Designing a nanobody against primosomal replication protein N

The target is primosomal replication protein N from Actinobacillus: MFSDFPQVIQQKLTVFSPFLEQEVIVKGNLFSQNQKKVSDFIQEITHTAQLLSQQTTEDYADFYATKLLRQFDALNHAVFMLEKADLSAREVFTTSFSFPKNIHALPPARRLNEYRKALRALNEKISWLLEKSYTATNDAEKNTWQLQIEETEYRKMKCQKAIEELEEKLSKI

The starting binder is a 115-residue nanobody: QVQLQESGGGLVQAGGSLRLSCAVSGITFSSAILYWYRQAPGKQRELVAIISILDFPVYADSAKGRFTISRDNTKNTVYLQMDNLKPEDTAVYYCNALQGDTKYWGQGTQVTVSS

The two are predicted to dock like this:
């Protein structure tokens, strides 16, 4: 039985109070969505703690306790990386490209051109981030750059898929 | 080969203390979630304590306030400090490591608390 755990987890979750309105990405199947506000992730962790406190069988208690710890560690890691990224933000990648605010309002041929410009900018950012990661002087700094690399590579993958779909749609064959 | 070896069990009088250790080899210890379970004769195995990769502990009601789980990644070892022991704490105590989706079990160590 874990009857007091909803109260215990609430105290632990106070470490996230400065970040409640910020969005973070937590990959995997631990939460209902991978990207949302820290406050929304905390609500899911609180729900898992309540489920744990209600369990009467050891198999379900084991399952929810494990899930709770994975959820807390994943959120804590994402927030820690957010803090490290902010401290390293003095070294900011810059580009002249600006992504259109309403790209879906553009005709398909114009959208394709904008996605191609975006892909080039994302590749430039990845190259810059790789250089920063390589020259990092400690593991915490390196992890901060590597988190940004992962995020940027994800955006690149989505951009590549959009390009492929538009190229297929615009094919004369 | 993955190995988990518990130690530190034994006979102790009620109110006493024991520190259990579990040395782990064959996995990346720092990436594993670590568990202590116990099983008394004729009872189901029950979860006692868990510690996350980031040292966040979770305790069962029976352990809260008396037991402390901790880990030392430099020694690849998880501990269970048991204070104010009661006869109902008498059981075989097992450590367990979860890395990825694979759980690895120890052989267990006997803890006997006399009244």

The site is mostly helical. The target's Phe2, Phe5, Ile9, Leu69 and Phe72 form a hydrophobic patch under the nanobody's CDR2 loop, with target Asp62, Thr66, Arg70 and Asp73 offering polar contacts. Numbering is sequential along each chain.

Every structure and binding effect here is computed rather than measured. Each candidate is made from, and compared with, the baseline: the best design so far.

Does I50V/I53P damage binding? Prediction: it doesn't; binding is about the same, and the baseline stays. The shorter Val50 still rests on target Leu69 but gives up Ala65. Pro53 lacks the backbone hydrogen bond that Ile53 makes to target Asp73, so both lost contacts look dispensable.

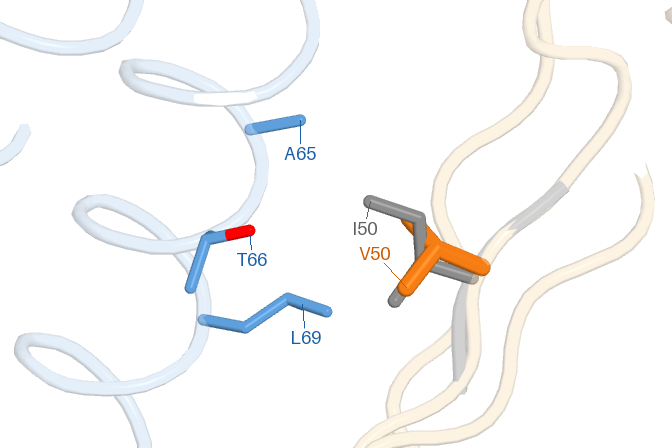
I50V beside target Ala65, Thr66 and Leu69, with the old side chain gray, the new one orange and target residues blue. These views use one predicted model apiece and draw its polar contacts as dashes; the description keeps to bonds found in a majority of the models.

Does S52G/F56Y bring stronger binding? Prediction: no, binding weakens. Glycine loses Ser52's hydrogen bond to target Asp73 and most of its contact with Leu69. Tyr56 keeps much of the phenylalanine's packing but loses target Phe72. Either mutation could be responsible.

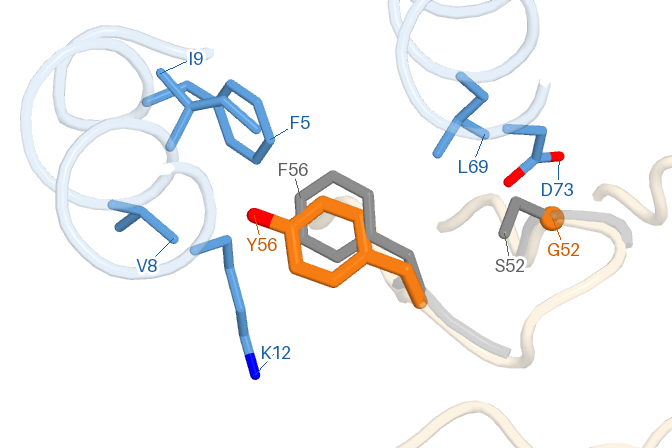
F56Y and S52G near target Phe5, Leu69 and Asp73, with the old binder laid onto the new pose.

How would affinity compare with the baseline after Y35H/I51V/F56I? Prediction: far lower. The binder's Phe56 lies against target Phe5, Ile9, Lys12, Leu69 and Phe72, whereas isoleucine retains only Phe72. His35 loses the hydrogen bond to target Thr66, and Val51 loses a marginal contact. A new salt bridge from binder Asp101 to target Arg70 apparently cannot compensate.

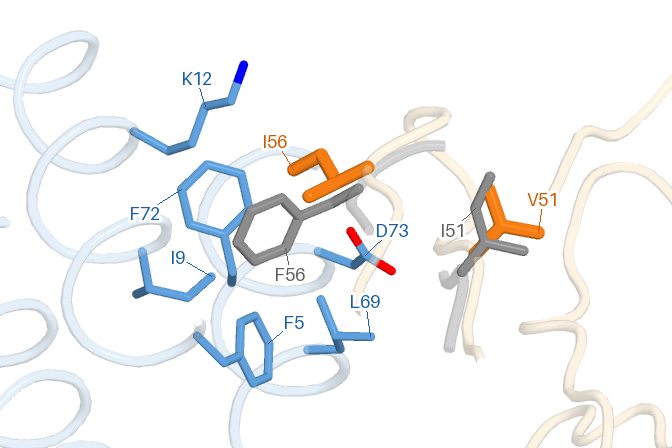
F56I and I51V with target Phe5, Ile9, Leu69 and Phe72.

If the budget covers only improvements, does I53K/V58W qualify? Prediction: it doesn't; binding drops sharply. No reliable pose emerges. The binder's Val58 sits among target Phe2, Phe5 and Leu69, where tryptophan may be too bulky, though Lys53 could also contribute.

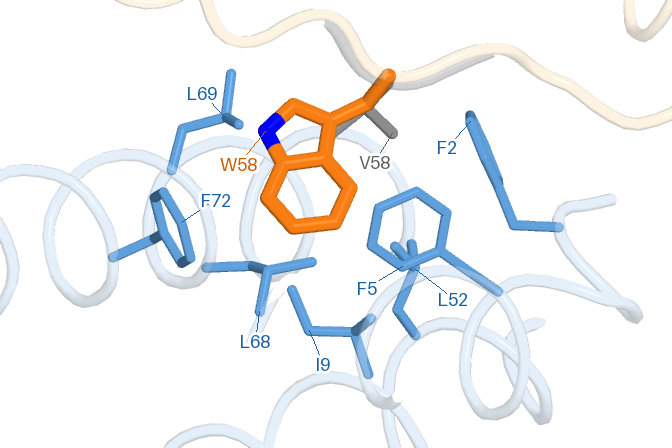
V58W laid onto the earlier pose, among target Phe2, Phe5 and Leu69.

Would you keep L98Y/D101A or drop it? Prediction: drop it; binding suffers badly. These CDR3 positions only graze the target, before and after. However, binder Ile53 and Gly100 lose their backbone hydrogen bonds to target Asp73 and Arg70, respectively, which suggests a shift in how the nanobody sits.

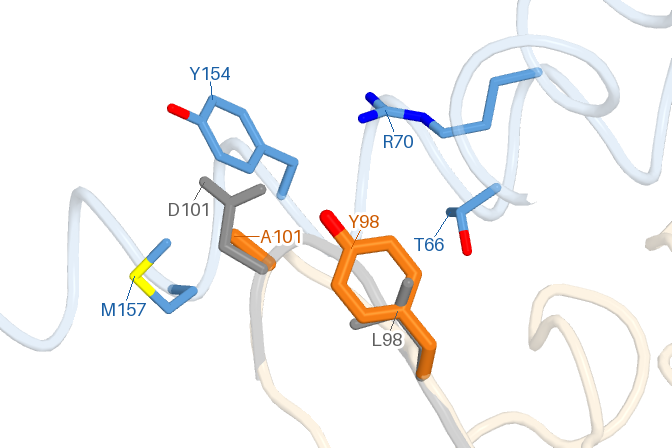
L98Y and D101A near target Thr66, Arg70 and Met157, with the old binder laid onto the new pose.

Does S52K/V58N harm binding? Prediction: it does, severely. The candidate cannot be placed with confidence. Lysine may crowd the spot where binder Ser52 meets target Leu69 and Asp73, while asparagine would put a polar amide on the hydrophobic patch.

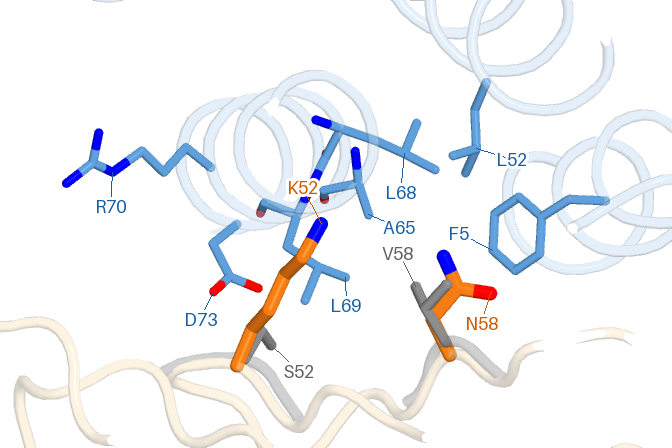
V58N and S52K laid onto the earlier pose, near target Phe5, Leu69 and Asp73.

Does S52D/I53V/F56L strengthen binding? Prediction: no, it becomes much weaker. The new contacts are uncertain, but Asp52 would face target Asp73, plausibly trading a hydrogen bond for repulsion. Leu56 may also cover less of the patch than the binder's original ring.

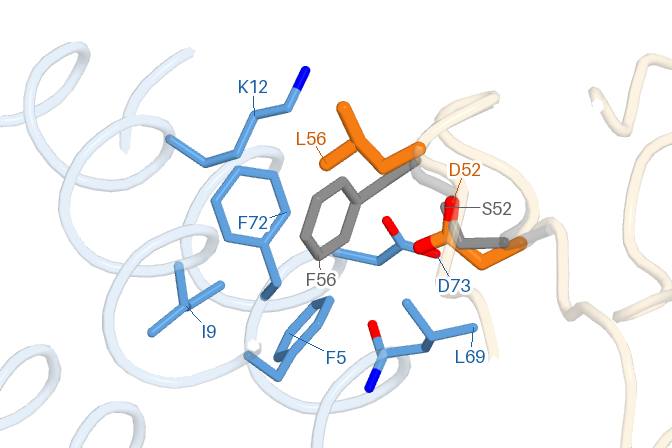
F56L and S52D laid onto the earlier pose, near target Leu69, Phe72 and Asp73.

Imagine the baseline with Y35N/I53R/Y59Q. How does its affinity compare? Prediction: much lower. Arg53 keeps the backbone bond to target Asp73 and adds packing there, while Gln59, like the tyrosine, just brushes target Phe2. Asn35 loses the hydrogen bond to target Thr66. Elsewhere, binder Leu47 loses its backbone bond to target Glu58, and binder Asp61 nears the like-charged target Asp4. The cost may be spread across these changes.

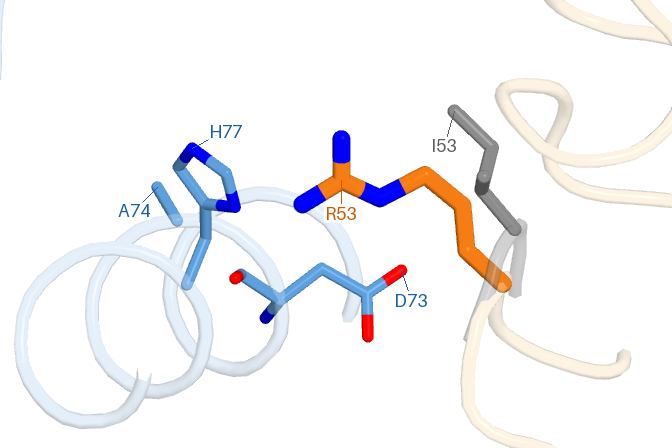
I53R beside target Asp73, Ala74 and His77.

Does Y35N/F56A earn a place on a budget reserved for gains? Prediction: no; binding falls steeply. There is no dependable pose to inspect. Alanine removes the ring that binder Phe56 spreads over the hydrophobic patch, a likely cost, although Asn35 may share the blame.

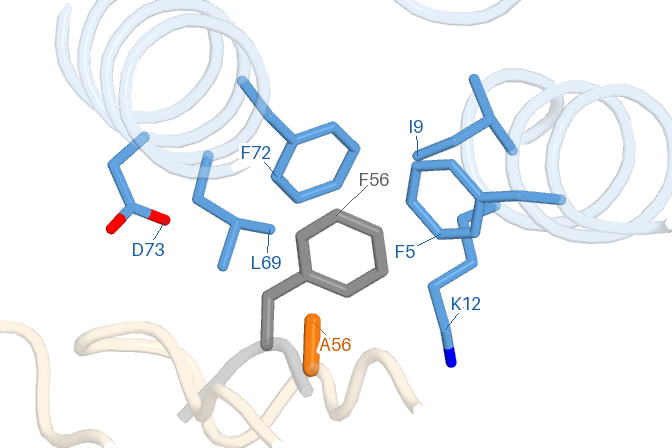
F56A with target Phe5, Ile9, Leu69 and Phe72.

Is I51V/L98A one to keep or drop? Prediction: drop it; binding is far weaker. Val51 skims target Leu69 as isoleucine does, Ala98 loses faint contacts with target Thr66 and Arg70, and binder Glu46 stops packing against target Glu58. These small changes don't explain so large a loss.

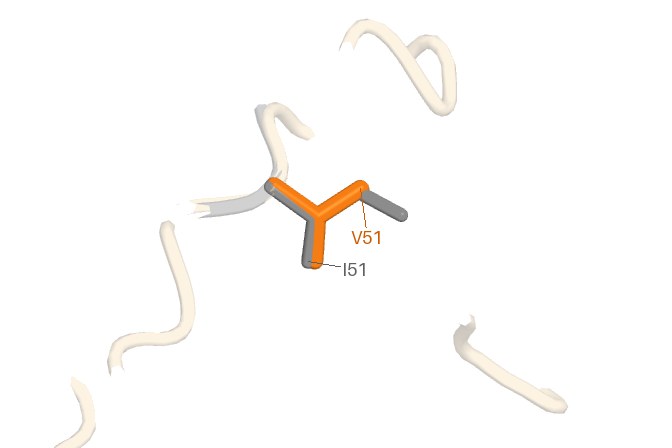
I51V, with the old binder laid onto the new pose and no target residue close enough to draw.

Does I50V/L54S/F56N hurt binding? Prediction: it does, greatly. The bound arrangement is uncertain. All three mutations remove hydrophobic bulk from CDR2, probably eroding binder Leu54's packing against target Asp73 and Asn76, along with coverage of the patch around target Leu69.

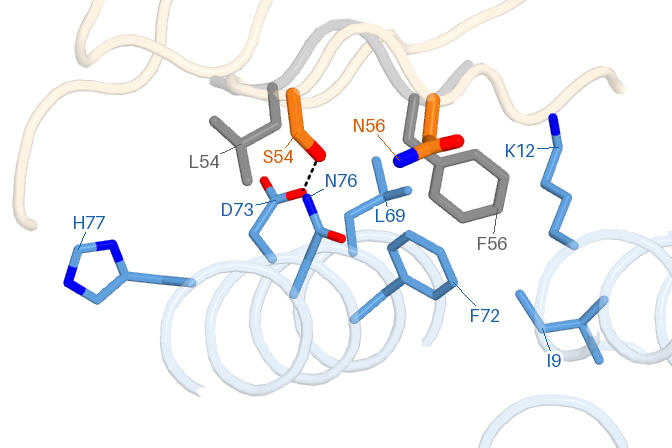
F56N and L54S with target Leu69, Phe72, Asp73 and Asn76.

Does F56M/V58I bind more strongly than the baseline? Prediction: yes, and it becomes the new baseline. Met56 holds target Lys12, Leu69 and Phe72 while releasing Phe5 and Ile9. Ile58 keeps valine's partners and also reaches target Ala65 and Leu68, and binder Leu54 gains a backbone hydrogen bond to target Asp73. A flexible methionine and a slightly larger isoleucine may fit the patch better together, but neither is tested alone.

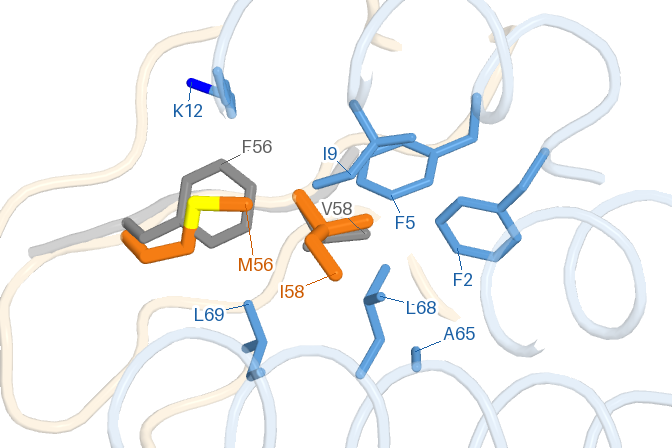
F56M and V58I among target Phe5, Lys12, Ala65, Leu68 and Leu69.

Picture this baseline with I50M/S52H. Where does its affinity land? Prediction: far lower. No convincing pose is found. Binder Ile50 and Ser52 both lie against target Leu69, so a longer chain and a ring may not fit, and serine's bond to target Asp73 is at risk.

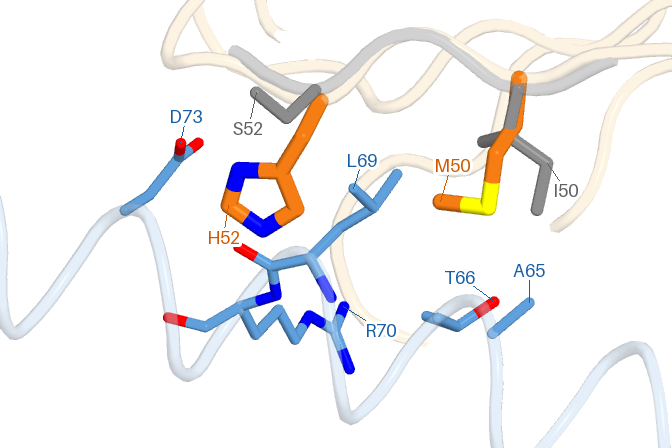
S52H and I50M laid onto the earlier pose, near target Ala65, Leu69 and Asp73.

With funds only for tighter binders, does I51N/S52E qualify? Prediction: it doesn't; binding plunges. The pose is unreliable, but Glu52 could repel target Asp73. Binder Ile51 hardly meets the target, so any cost of asparagine there may come through the nanobody's own fold.

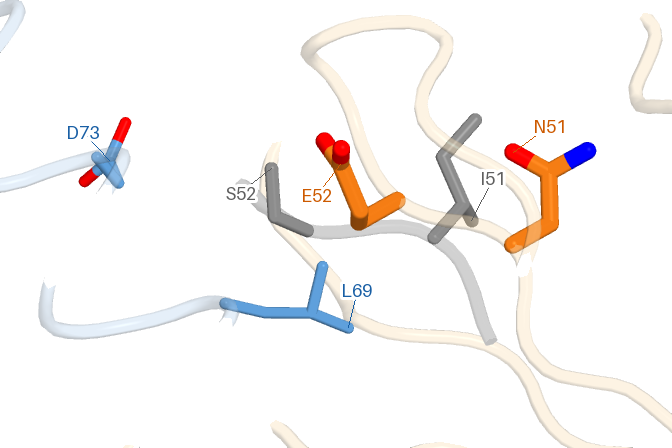
S52E and I51N with target Leu69 and Asp73.

Should I50T/S52H/G100E be kept or dropped? Prediction: dropped; binding suffers heavily. Again the contacts cannot be trusted. Thr50 adds polarity beside target Leu69, His52 may crowd it, and Glu100 could distort the backbone through which glycine bonds to target Arg70, despite its complementary charge.

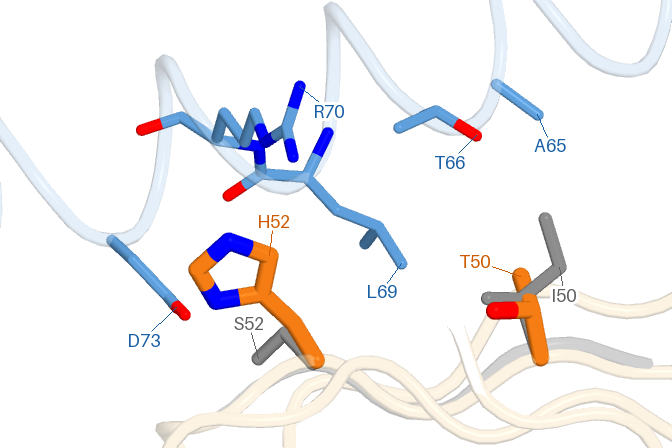
S52H and I50T laid onto the earlier pose, near target Leu69, Arg70 and Asp73.

Does Y35A/P57T damage binding? Prediction: it doesn't; binding improves, and both mutations join the baseline. Ala35 gives up the hydrogen bond to target Thr66, so that bond appears unnecessary. Thr57 brushes target Phe5, Lys12 and Leu69, where proline grazes only Lys12. Binder Ile58 gains target Leu52, while binder Ile50 loses target Ala65. Replacing proline may let CDR2 settle differently, though the contacts give no clear explanation.

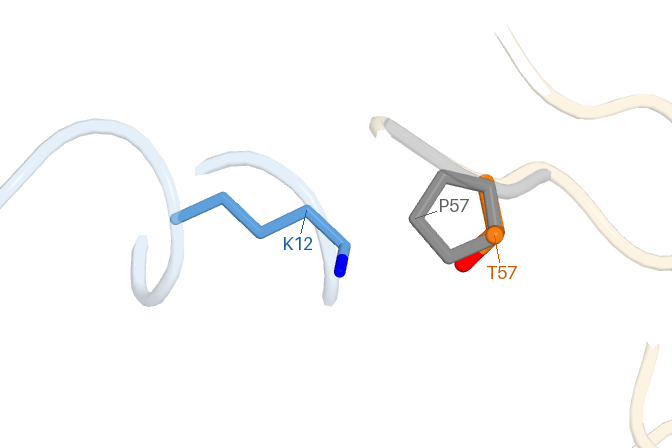
P57T beside target Lys12.

Does I50V/I53P/K103R tighten binding? Prediction: yes, and all three mutations carry forward. Val50 retains target Leu69, which binder Ile33 now also meets. Pro53 loses the backbone bond to target Asp73, and Arg103 exchanges lysine's salt bridge to target Asp62 for a hydrogen bond to Thr66. The earlier neutral result for I50V/I53P points toward K103R, but the baseline has since changed, so credit remains uncertain.

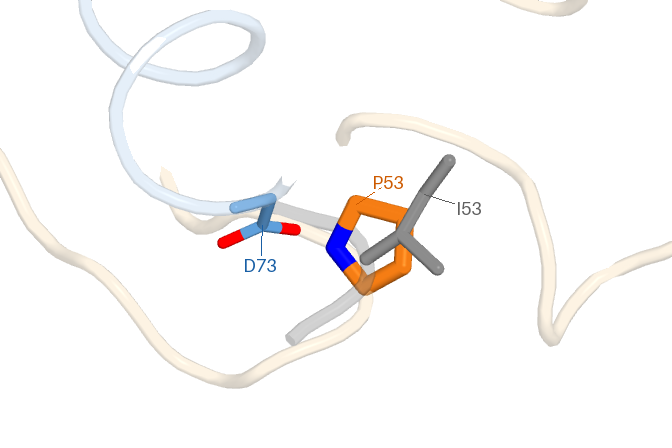
I53P beside target Asp73, with the old binder laid onto the new pose.

Suppose the baseline carries D55Y/R103Y. How does its affinity compare? Prediction: lower. Binder Asp55 packs against target Leu119 and Lys156 and forms a salt bridge with the lysine, whereas the uncharged Tyr55 makes no lasting contact. Tyr103 also loses the hydrogen bond to target Thr66. Either loss could matter.

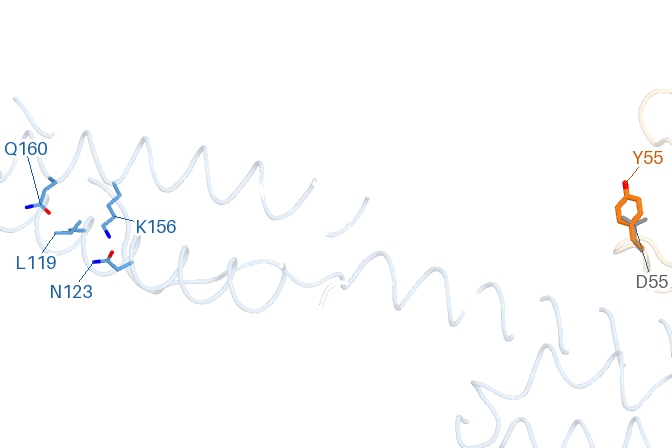
D55Y with target Leu119, Asn123, Lys156 and Gln160.

The best design overall carries Y35A/I50V/I53P/F56M/P57T/V58I/K103R. It has a confidently modelled interface and is predicted to bind far better than the start.

Its sequence is: QVQLQESGGGLVQAGGSLRLSCAVSGITFSSAILAWYRQAPGKQRELVAVISPLDMTIYADSAKGRFTISRDNTKNTVYLQMDNLKPEDTAVYYCNALQGDTRYWGQGTQVTVSS

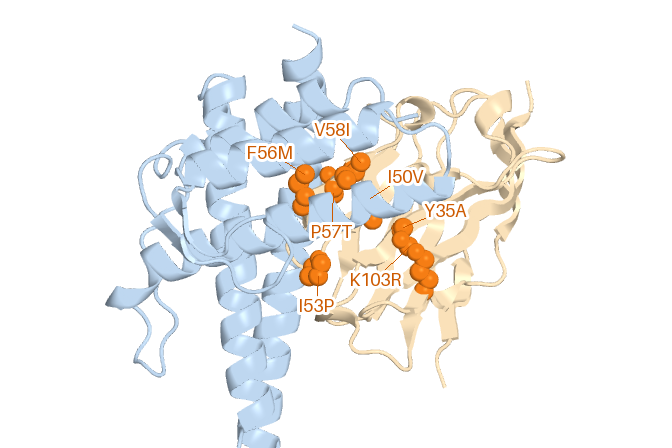
The final complex, with the target pale blue, the binder pale orange and side chains that differ from the start as orange spheres.

What does this target want? The predictions favor well-fitted hydrophobic side chains around its Leu69, supplied by binder Val50, Met56 and Ile58. They also favor a small hydrogen-bonding serine at binder position 52, facing target Asp73. Every candidate replacing it fares worse, though always alongside other mutations.

Polar contacts surround that core in the final model. Binder Asp55 and Lys64 pair with target Lys156 and Asp4, and binder Asp61 holds the target's N-terminus. Binder Tyr37, Thr57, Gly100 and Arg103 hydrogen-bond to target Asp62, Glu164, Arg70 and Thr66, respectively.

With the same caution about combined mutations, the predictions argue against bulk or charge at binder position 52, small or polar residues at 56, and tryptophan or asparagine at 58. Hydrophobicity alone is no guarantee, since candidates with Ile56 or Leu56 also lose ground. Binder Ile51 and Leu98 look safest left alone, modest as their contacts are.